# Shaping a minibinder for a Lactobacillus DNA-binding domain

A protein surface that mixes nonpolar and charged groups poses a chemical problem: a binder must cover the greasy parts without taking water from a charge and leaving it unpaired. Our target, a DNA-binding domain-containing protein from Lactobacillus delbrueckii, presents such a site.

Target sequence: MRVISELSGSLNNPYGRQQTTHHQQIDHVTDTLRFLGIASEKGYDDIMKIIRLMVDKDMSFDQIDLEESFGISSREKKVIYQRIRRTLHIGIVNLATMCIDYPDNEMLLDYANNLFEYQNIHVEMQHQNDKELERGQISLQHFLTASFRKATGSSGTATMSSGKELSACSTIG

Starting binder, 63 residues: MSREELEKELERLRERADWYMYLAEALERKGNERFDDFYAYLMRKLRGVEERMEEVERRLRRR

Modelled complex:
């Protein structure tokens, strides 16, 4: 199984940039979660269920109504989100530990920048050196949105860039 | 540590060993020399986990 996604498209479309298939998109997210060392954690299945829904519906996370889509209560949704947050915290811890042990690794920095904001990885690294300091933070919306966009490639980038100017809130959180 | 705590630690260590092994195998398939140092790092981490697993197994046999 690949640690880093090497595929960006299909060879079947001669007229433009190829879209990855739903299967390839799911595999890309799976590879991401395996790289973070969280494939065996309890929230893995929760993350994958949400990602599959996003891929199947071609929807970003902020467009998803989990209660309606999964037929669950607000309380059940909160439990799912807490489980996901605990799982992603393990991923940030794993990434931060590797960044401490092997600084300036391009692969590690790419994961930190694309899936999390590097500042949060850096804060977690500082916490590992001094447990009295704050822990790195997790945004479920940022992680799920970034994972989905990374898995789908740049299919919506041109449209988004034409109508949006950058601000301090360019990262979804 | 209690026996239950040692058993949970061993399970966690097995999962961590599997993770380092997965990463190392993925880098090996790429064959890119620029990742040789990262591969070596992962193998050192794997060895450390395996040594800790042996230590935990010894403590479980004594309990």
């Amino acid at each position: 199984m690949r640690v880093i996604s090497e595929l960006s498209g299909s060879l079947n479309n001669p007229y433009g940039r190829q879209q990855t298939t739903h299967h390839q998109q799911i595999d890309h997210v799976t590879d991401t979660l395996r790289f973070l060392g969280i494939a065996s954690e309890k929230g893995y299945d929760d993350i994958m269920k949400i990602i599959r829904l996003m891929v199947d519906k071609d929807m970003s996370f902020d467009q998803i109504d989990l209660e309606e889509s999964f037929g669950i209560s607000s309380r059940e949704k909160k439990v799912i989100y807490q489980r996901i947050r605990r799982t992603l915290h393990i991923g940030i811890v794993n990434l931060a530990t590797m960044c401490i042990d092997y600084p300036d690794n391009e692969m590690l920095l790419d994961y930190a920048n694309n899936l999390f904001e590097y500042q949060n990885i850096h804060v977690e690294m500082q916490h590992q050196n001094d447990k009295e300091l704050e822990r790195g933070q997790i945004s479920l919306q940022h992680f799920l949105t970034a994972s989905f966009r990374k898995a789908t490639g740049s299919s919506g980038t041109a449209t988004m860039s034409s109508g949006k100017e950058l601000s301090a809130c360019s990262t979804i959180g | 540590m209690s026996r239950e705590e040692l058993e949970k630690e061993l399970e966690r260590l097995r999962e961590r060993a599997d993770w380092y092994m997965y990463l190392a195998e993925a880098l090996e398939r790429k064959g890119n020399e620029r990742f040789d140092d990262f591969y070596a790092y992962l193998m050192r981490k794997l060895r450390g986990v395996e040594e800790r697993m042996e230590e935990v197994e010894r403590r479980l046999r004594r309990r």

On the target, Phe35, Met98, Tyr102 and Leu108 offer nonpolar surface, while Arg34, Glu41 and Asp101 carry charges. The binder faces them with two helices. All structures here are computed, and each effect comes from comparing modelled interfaces, with nothing measured. Every variant makes substitutions in the working design, the best binder so far, and is judged against it.

## Y22R, L23Q and R29Q

In the binder's first helix, Tyr22 rests against target Arg34 and Leu23 against target Phe35, while Arg29 has no lasting partner. Replacing all three is expected to hurt greatly. No reliable binding arrangement emerges, perhaps because Arg22 faces a like charge and Gln23 is too polar for an aromatic neighbour.

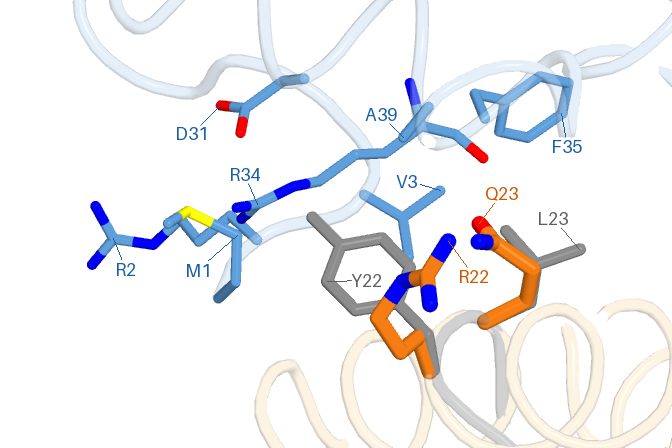
Y22R and L23Q overlaid on the earlier pose near target Arg34 and Phe35, with old side chains gray, new ones orange and target residues blue. Throughout, dashed lines are the polar contacts of just the one model drawn; the text goes by what most predictions agree on, which may be fewer bonds.

## W19M and Y22F

Binder Trp19 hydrogen-bonds to the target backbone at Arg34 and Phe35 and touches Leu36, Gly37, Asn94 and Met98. It becomes methionine, while Tyr22, beside target Arg34, loses its hydroxyl. The result is a much poorer predicted binder, with no dependable placement. Losing the indole's bulk and hydrogen bonding may matter, but the substitutions are not separated.

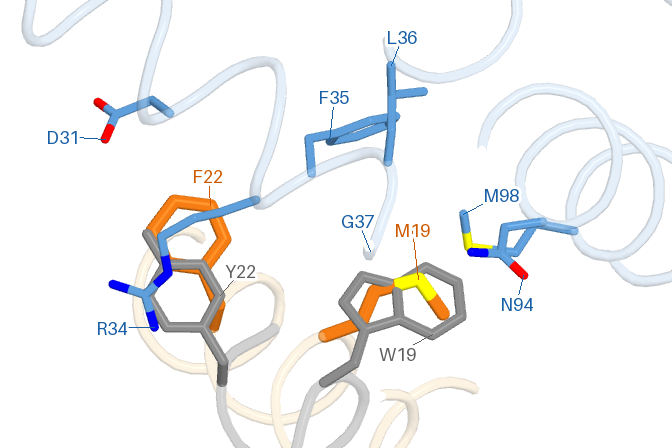
W19M and Y22F near target Arg34, Phe35 and Met98.

## W19D

Here aspartate alone replaces that well-connected tryptophan. This is expected to hurt severely. The complex becomes uncertain, probably because a short, charged side chain cannot cover the nonpolar surface and is costly to bury.

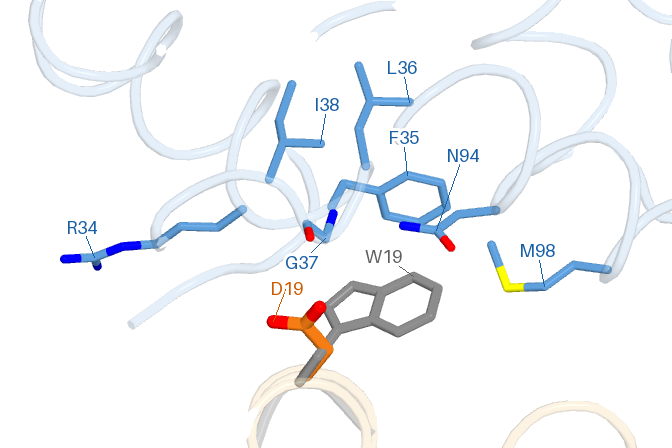
W19D overlaid on the earlier pose, among target Phe35, Leu36 and Met98.

## F38M and Y41K

On the binder's second helix, Phe38 touches target Tyr102 and Leu108, and Tyr41 lies against target Met98 while hydrogen-bonding to Asp101. Methionine and lysine in their places make a far poorer predicted binder. It finds no convincing pose, suggesting that flexible chains stand in badly for one or both rings.

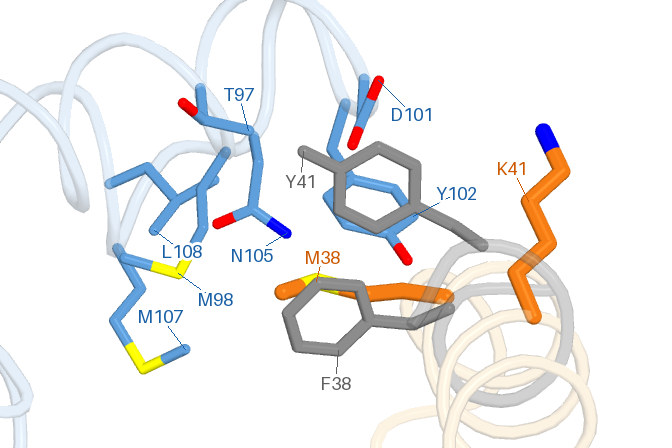
F38M and Y41K near target Asp101, Tyr102 and Leu108.

## A26L, D37Y and Y41I

Binder Ala26 has no regular contact, Asp37 touches target Tyr102, and Tyr41 meets target Met98 and Asp101. Together these substitutions are expected to hurt badly. The binder cannot be placed reliably; removal of the Tyr41 hydrogen bond is one possible cause, added bulk elsewhere another.

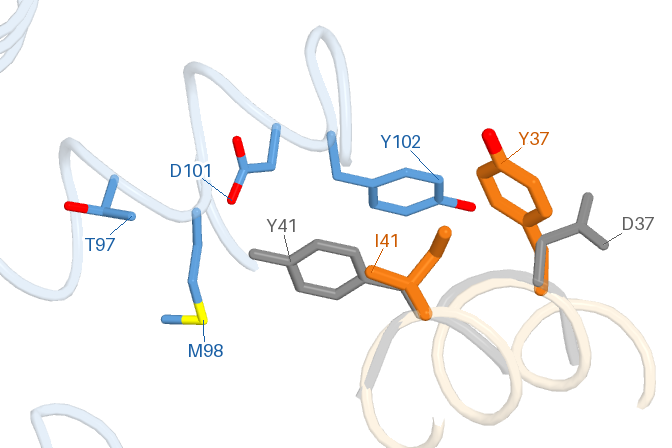
Y41I and D37Y overlaid on the earlier pose, near target Asp101 and Tyr102.

## E15G, W19M and Y22F

Binder Glu15 touches target Ser40 and sits near the like charge of target Glu41. It becomes glycine, alongside the earlier substitutions of Trp19 and Tyr22 around target Arg34. This variant is a better predicted binder and becomes the working design.

The binder shifts. Gly15 grazes target Gly37 and Ser40, Met19 covers target Phe35, Leu36, Gly37, Asn94 and Met98, and Phe22 meets target Asp31, Arg34 and Phe35. Binder Arg12 pairs with target Glu41 and touches Ile90, and binder Asp18 pairs with target Arg34. The binder's loop releases target Glu106 and Met107.

Since W19M and Y22F fare badly without it, E15G makes the difference in this background. Removing glutamate plausibly relieves crowding and repulsion.

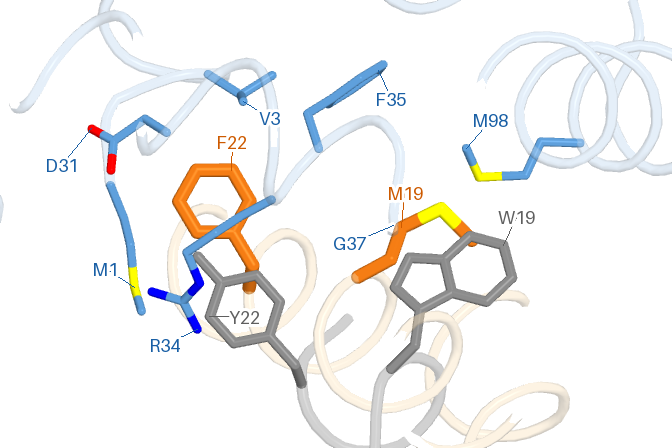
W19M and Y22F beside target Asp31, Arg34, Phe35 and Met98.

## D18E and K30A

Binder Asp18 forms a salt bridge with target Arg34, whereas Lys30 has no consistent partner. Lengthening the first and trimming the second gives a poorer predicted binder. Glu18 loses the bridge and only brushes target Ala39, and Ala30 stays unengaged. The likely lesson is that a salt bridge depends on reach as well as charge.

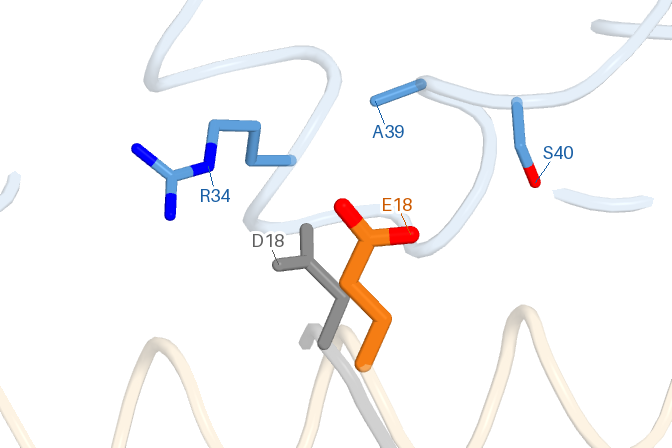
D18E near target Arg34, Ala39 and Ser40.

## Y41I

Binder Tyr41 now contacts target Met98, Asp101 and Tyr102, keeping its hydrogen bond to Asp101. Isoleucine by itself is expected to hurt greatly. No trustworthy pose remains, which suggests that the ring, its hydroxyl or both anchor the second helix.

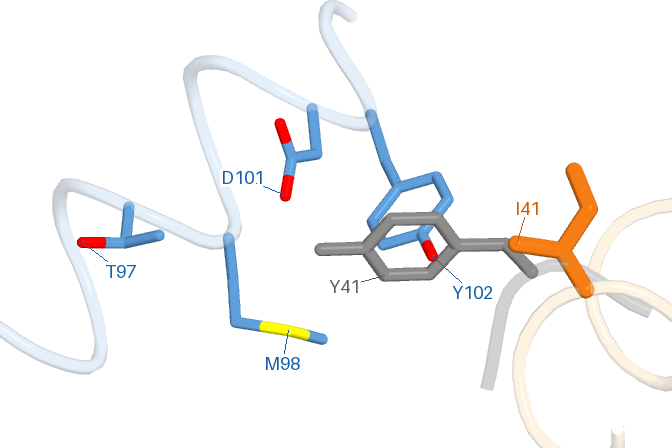
Y41I beside target Met98, Asp101 and Tyr102.

## F22I and Y41R

This variant replaces binder Phe22, which lies over target Asp31, Arg34 and Phe35, and binder Tyr41, the partner of target Asp101. It is a much poorer predicted binder, without a well-defined complex. Arginine could in principle pair with aspartate, but that apparently cannot offset losing both rings.

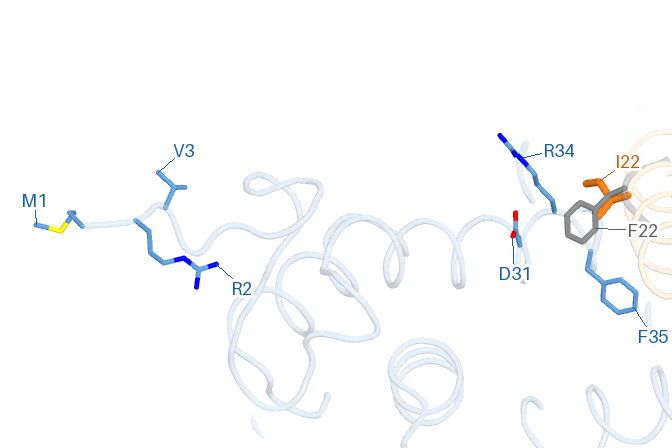
F22I near target Asp31, Arg34 and Phe35.

## A26R and F38M

Binder Ala26 still lacks a partner, while Phe38 touches target Tyr102, Asn105, Met107 and Leu108. Substituting both is expected to hurt substantially. Yet Met38 keeps those neighbours and the backbone hydrogen bond to Tyr102, and Arg26 makes no lasting contact. Binder Tyr41 does slip off target Tyr102, but the contacts hardly explain so large a decline.

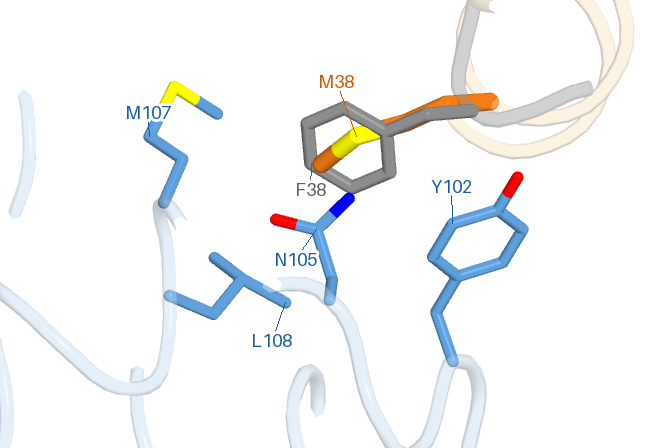
F38M among target Tyr102, Asn105, Met107 and Leu108.

## G15Y

Binder Gly15, only lightly touching target Gly37 and Ser40, becomes tyrosine. A far poorer predicted binder results, and its position is uncertain. As the effect of removing glutamate also suggests, there seems to be little room beside this target loop.

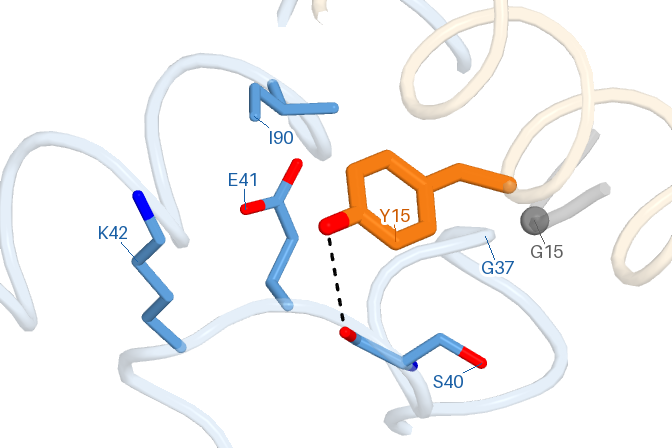
G15Y near target Gly37, Ser40 and Glu41.

## M19E

Glutamate replaces binder Met19, which nestles among target Phe35, Leu36, Gly37, Asn94 and Met98. The substitution is expected to hurt severely, leaving no credible pose. As with aspartate, the probable cost is burying a carboxylate in largely nonpolar surroundings.

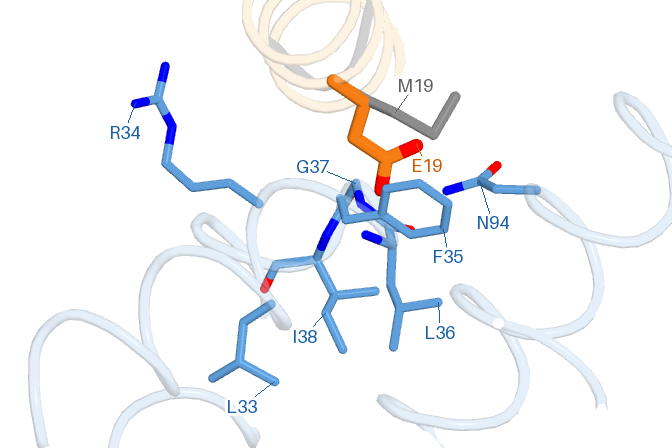
M19E overlaid on the earlier pose, near target Phe35, Leu36 and Asn94.

## E11R

Binder Glu11 just grazes target Ser40. Reversing its charge is expected to help, and Arg11 joins the working design. It lies along target Ser40, Glu41 and Lys42 and forms a salt bridge with Glu41. That attraction seems to outweigh both the nearby positive lysine and a lost contact between binder Met19 and target Leu36.

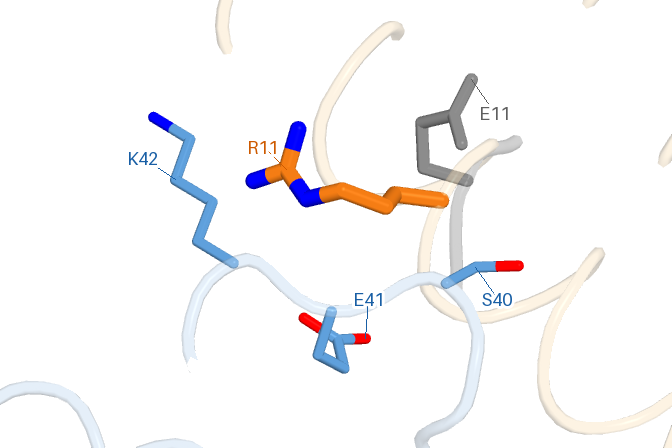
E11R beside target Ser40, Glu41 and Lys42.

## R11Q, R12N and L23F

Binder Arg11 pairs with target Glu41, which Arg12 now only skims, and Leu23 touches target Phe35 and Met98. Changing all three yields a much poorer predicted binder.

New contacts nevertheless appear: Gln11 and Gly15 hydrogen-bond to target Ser40, Asn12 does so to target Glu41, and Phe23 reaches target Met107 and Leu108. The lost salt bridge or the larger ring may be responsible, though the contacts do not settle it.

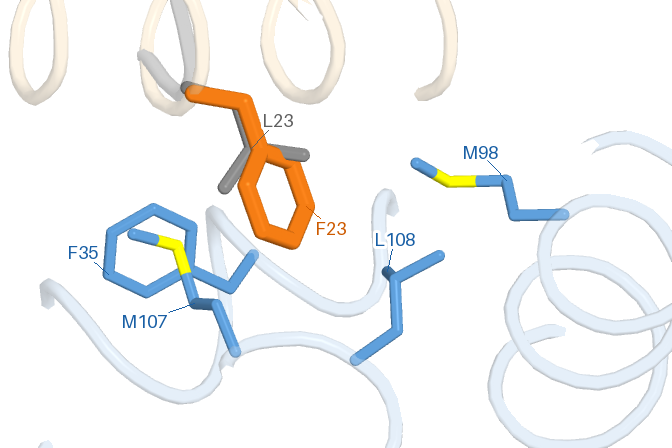
L23F among target Phe35, Met98, Met107 and Leu108.

## Y20F

Binder Tyr20 makes glancing contact with target Met98. Removing its hydroxyl leaves predicted binding about the same, so tyrosine stays. Phe20 rests against that methionine, and the hydroxyl appears to matter little.

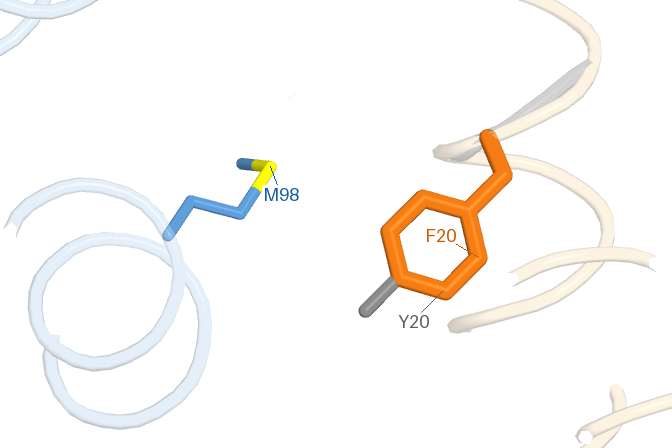
Y20F beside target Met98, with the old binder overlaid on the new pose.

## R12H and L23I

Binder Arg12, loosely touching target Glu41, becomes histidine, and Leu23, against target Phe35 and Met98, becomes isoleucine. The pair is expected to help, and both are carried forward.

His12 hydrogen-bonds to target Glu41 and touches Ile90, while Ile23 keeps leucine's partners. The backbones of binder Arg11 and Gly15 gain hydrogen bonds to target Ser40, and binder Arg16 meets target Asn94. The first helix seems better seated, although neither substitution can be credited alone.

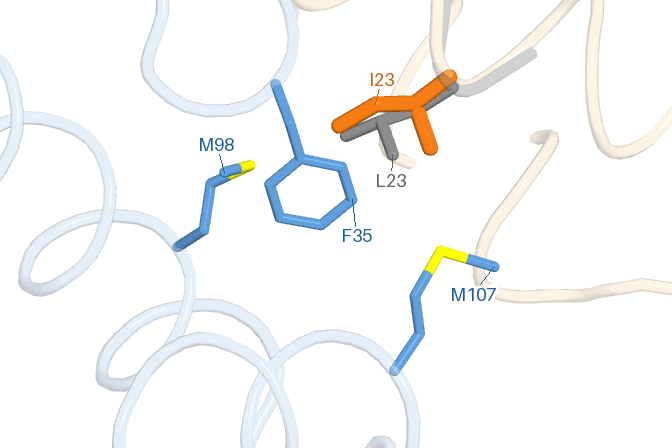
L23I near target Phe35, Met98 and Met107.

## L42A

Binder Leu42 only brushes target Met98. Shortening it is expected to make little difference, and the working design keeps leucine. Ala42 has no stable contact, consistent with a peripheral role. Elsewhere, binder Glu25 gains a salt bridge to target Arg34, and binder Met19 loses touch with target Leu36.

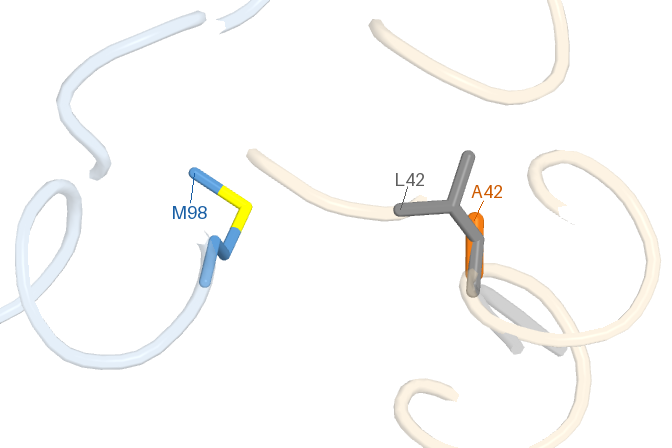
L42A near target Met98.

## D18F and F22M

Binder Asp18 pairs with target Arg34, and Phe22 covers target Asp31, Arg34 and Phe35. With both replaced, the variant is a far poorer predicted binder. Phe18 touches the arginine without balancing its charge, and Met22 no longer reaches Asp31. Either loss could contribute.

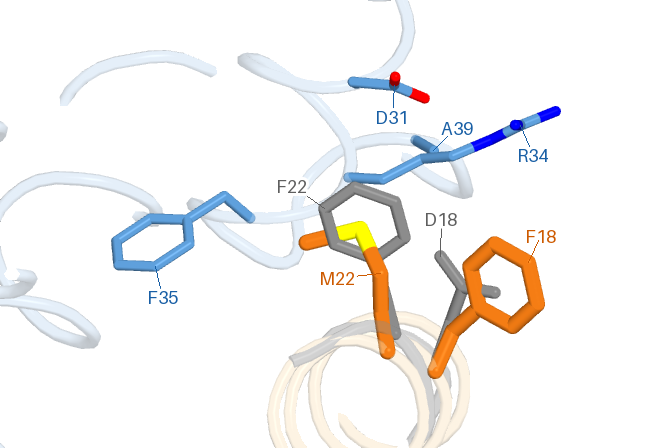
F22M and D18F near target Asp31, Arg34 and Phe35.

## What this target wants from a binder

The best design carries E11R, R12H, E15G, W19M, Y22F and L23I. It is a far better predicted binder than the start, with a confidently modelled interface.

Final sequence: MSREELEKELRHLRGRADMYMFIAEALERKGNERFDDFYAYLMRKLRGVEERMEEVERRLRRR

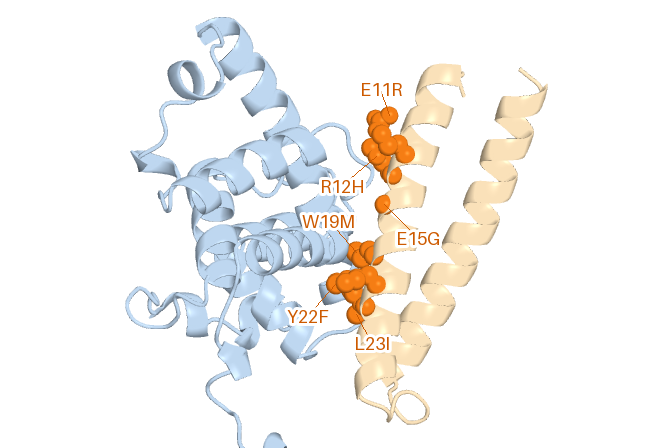
The final complex, with the target pale blue, the binder pale orange and side chains that differ from the start as orange spheres.

The predictions favor a nonpolar centre on the binder's first helix, with Met19, Phe22 and Ile23 around target Phe35. Polar partners flank it: Asp18 for target Arg34, and Arg11 and His12 for target Glu41. Glycine at binder position 15 appears to let the helix approach target Ser40. On the second helix, the favored design keeps Phe38 against target Tyr102 and Leu108, with Tyr41 and Lys45 engaging target Asp101. Binder positions 20 and 42 tolerate the trimming tried.

The predictions argue against an acid at binder position 19, bulk at 15 and replacing Tyr41. Less certainly, since those substitutions come in combinations, they also favor keeping the short acid at 18 and the aromatic rings at 22 and 38.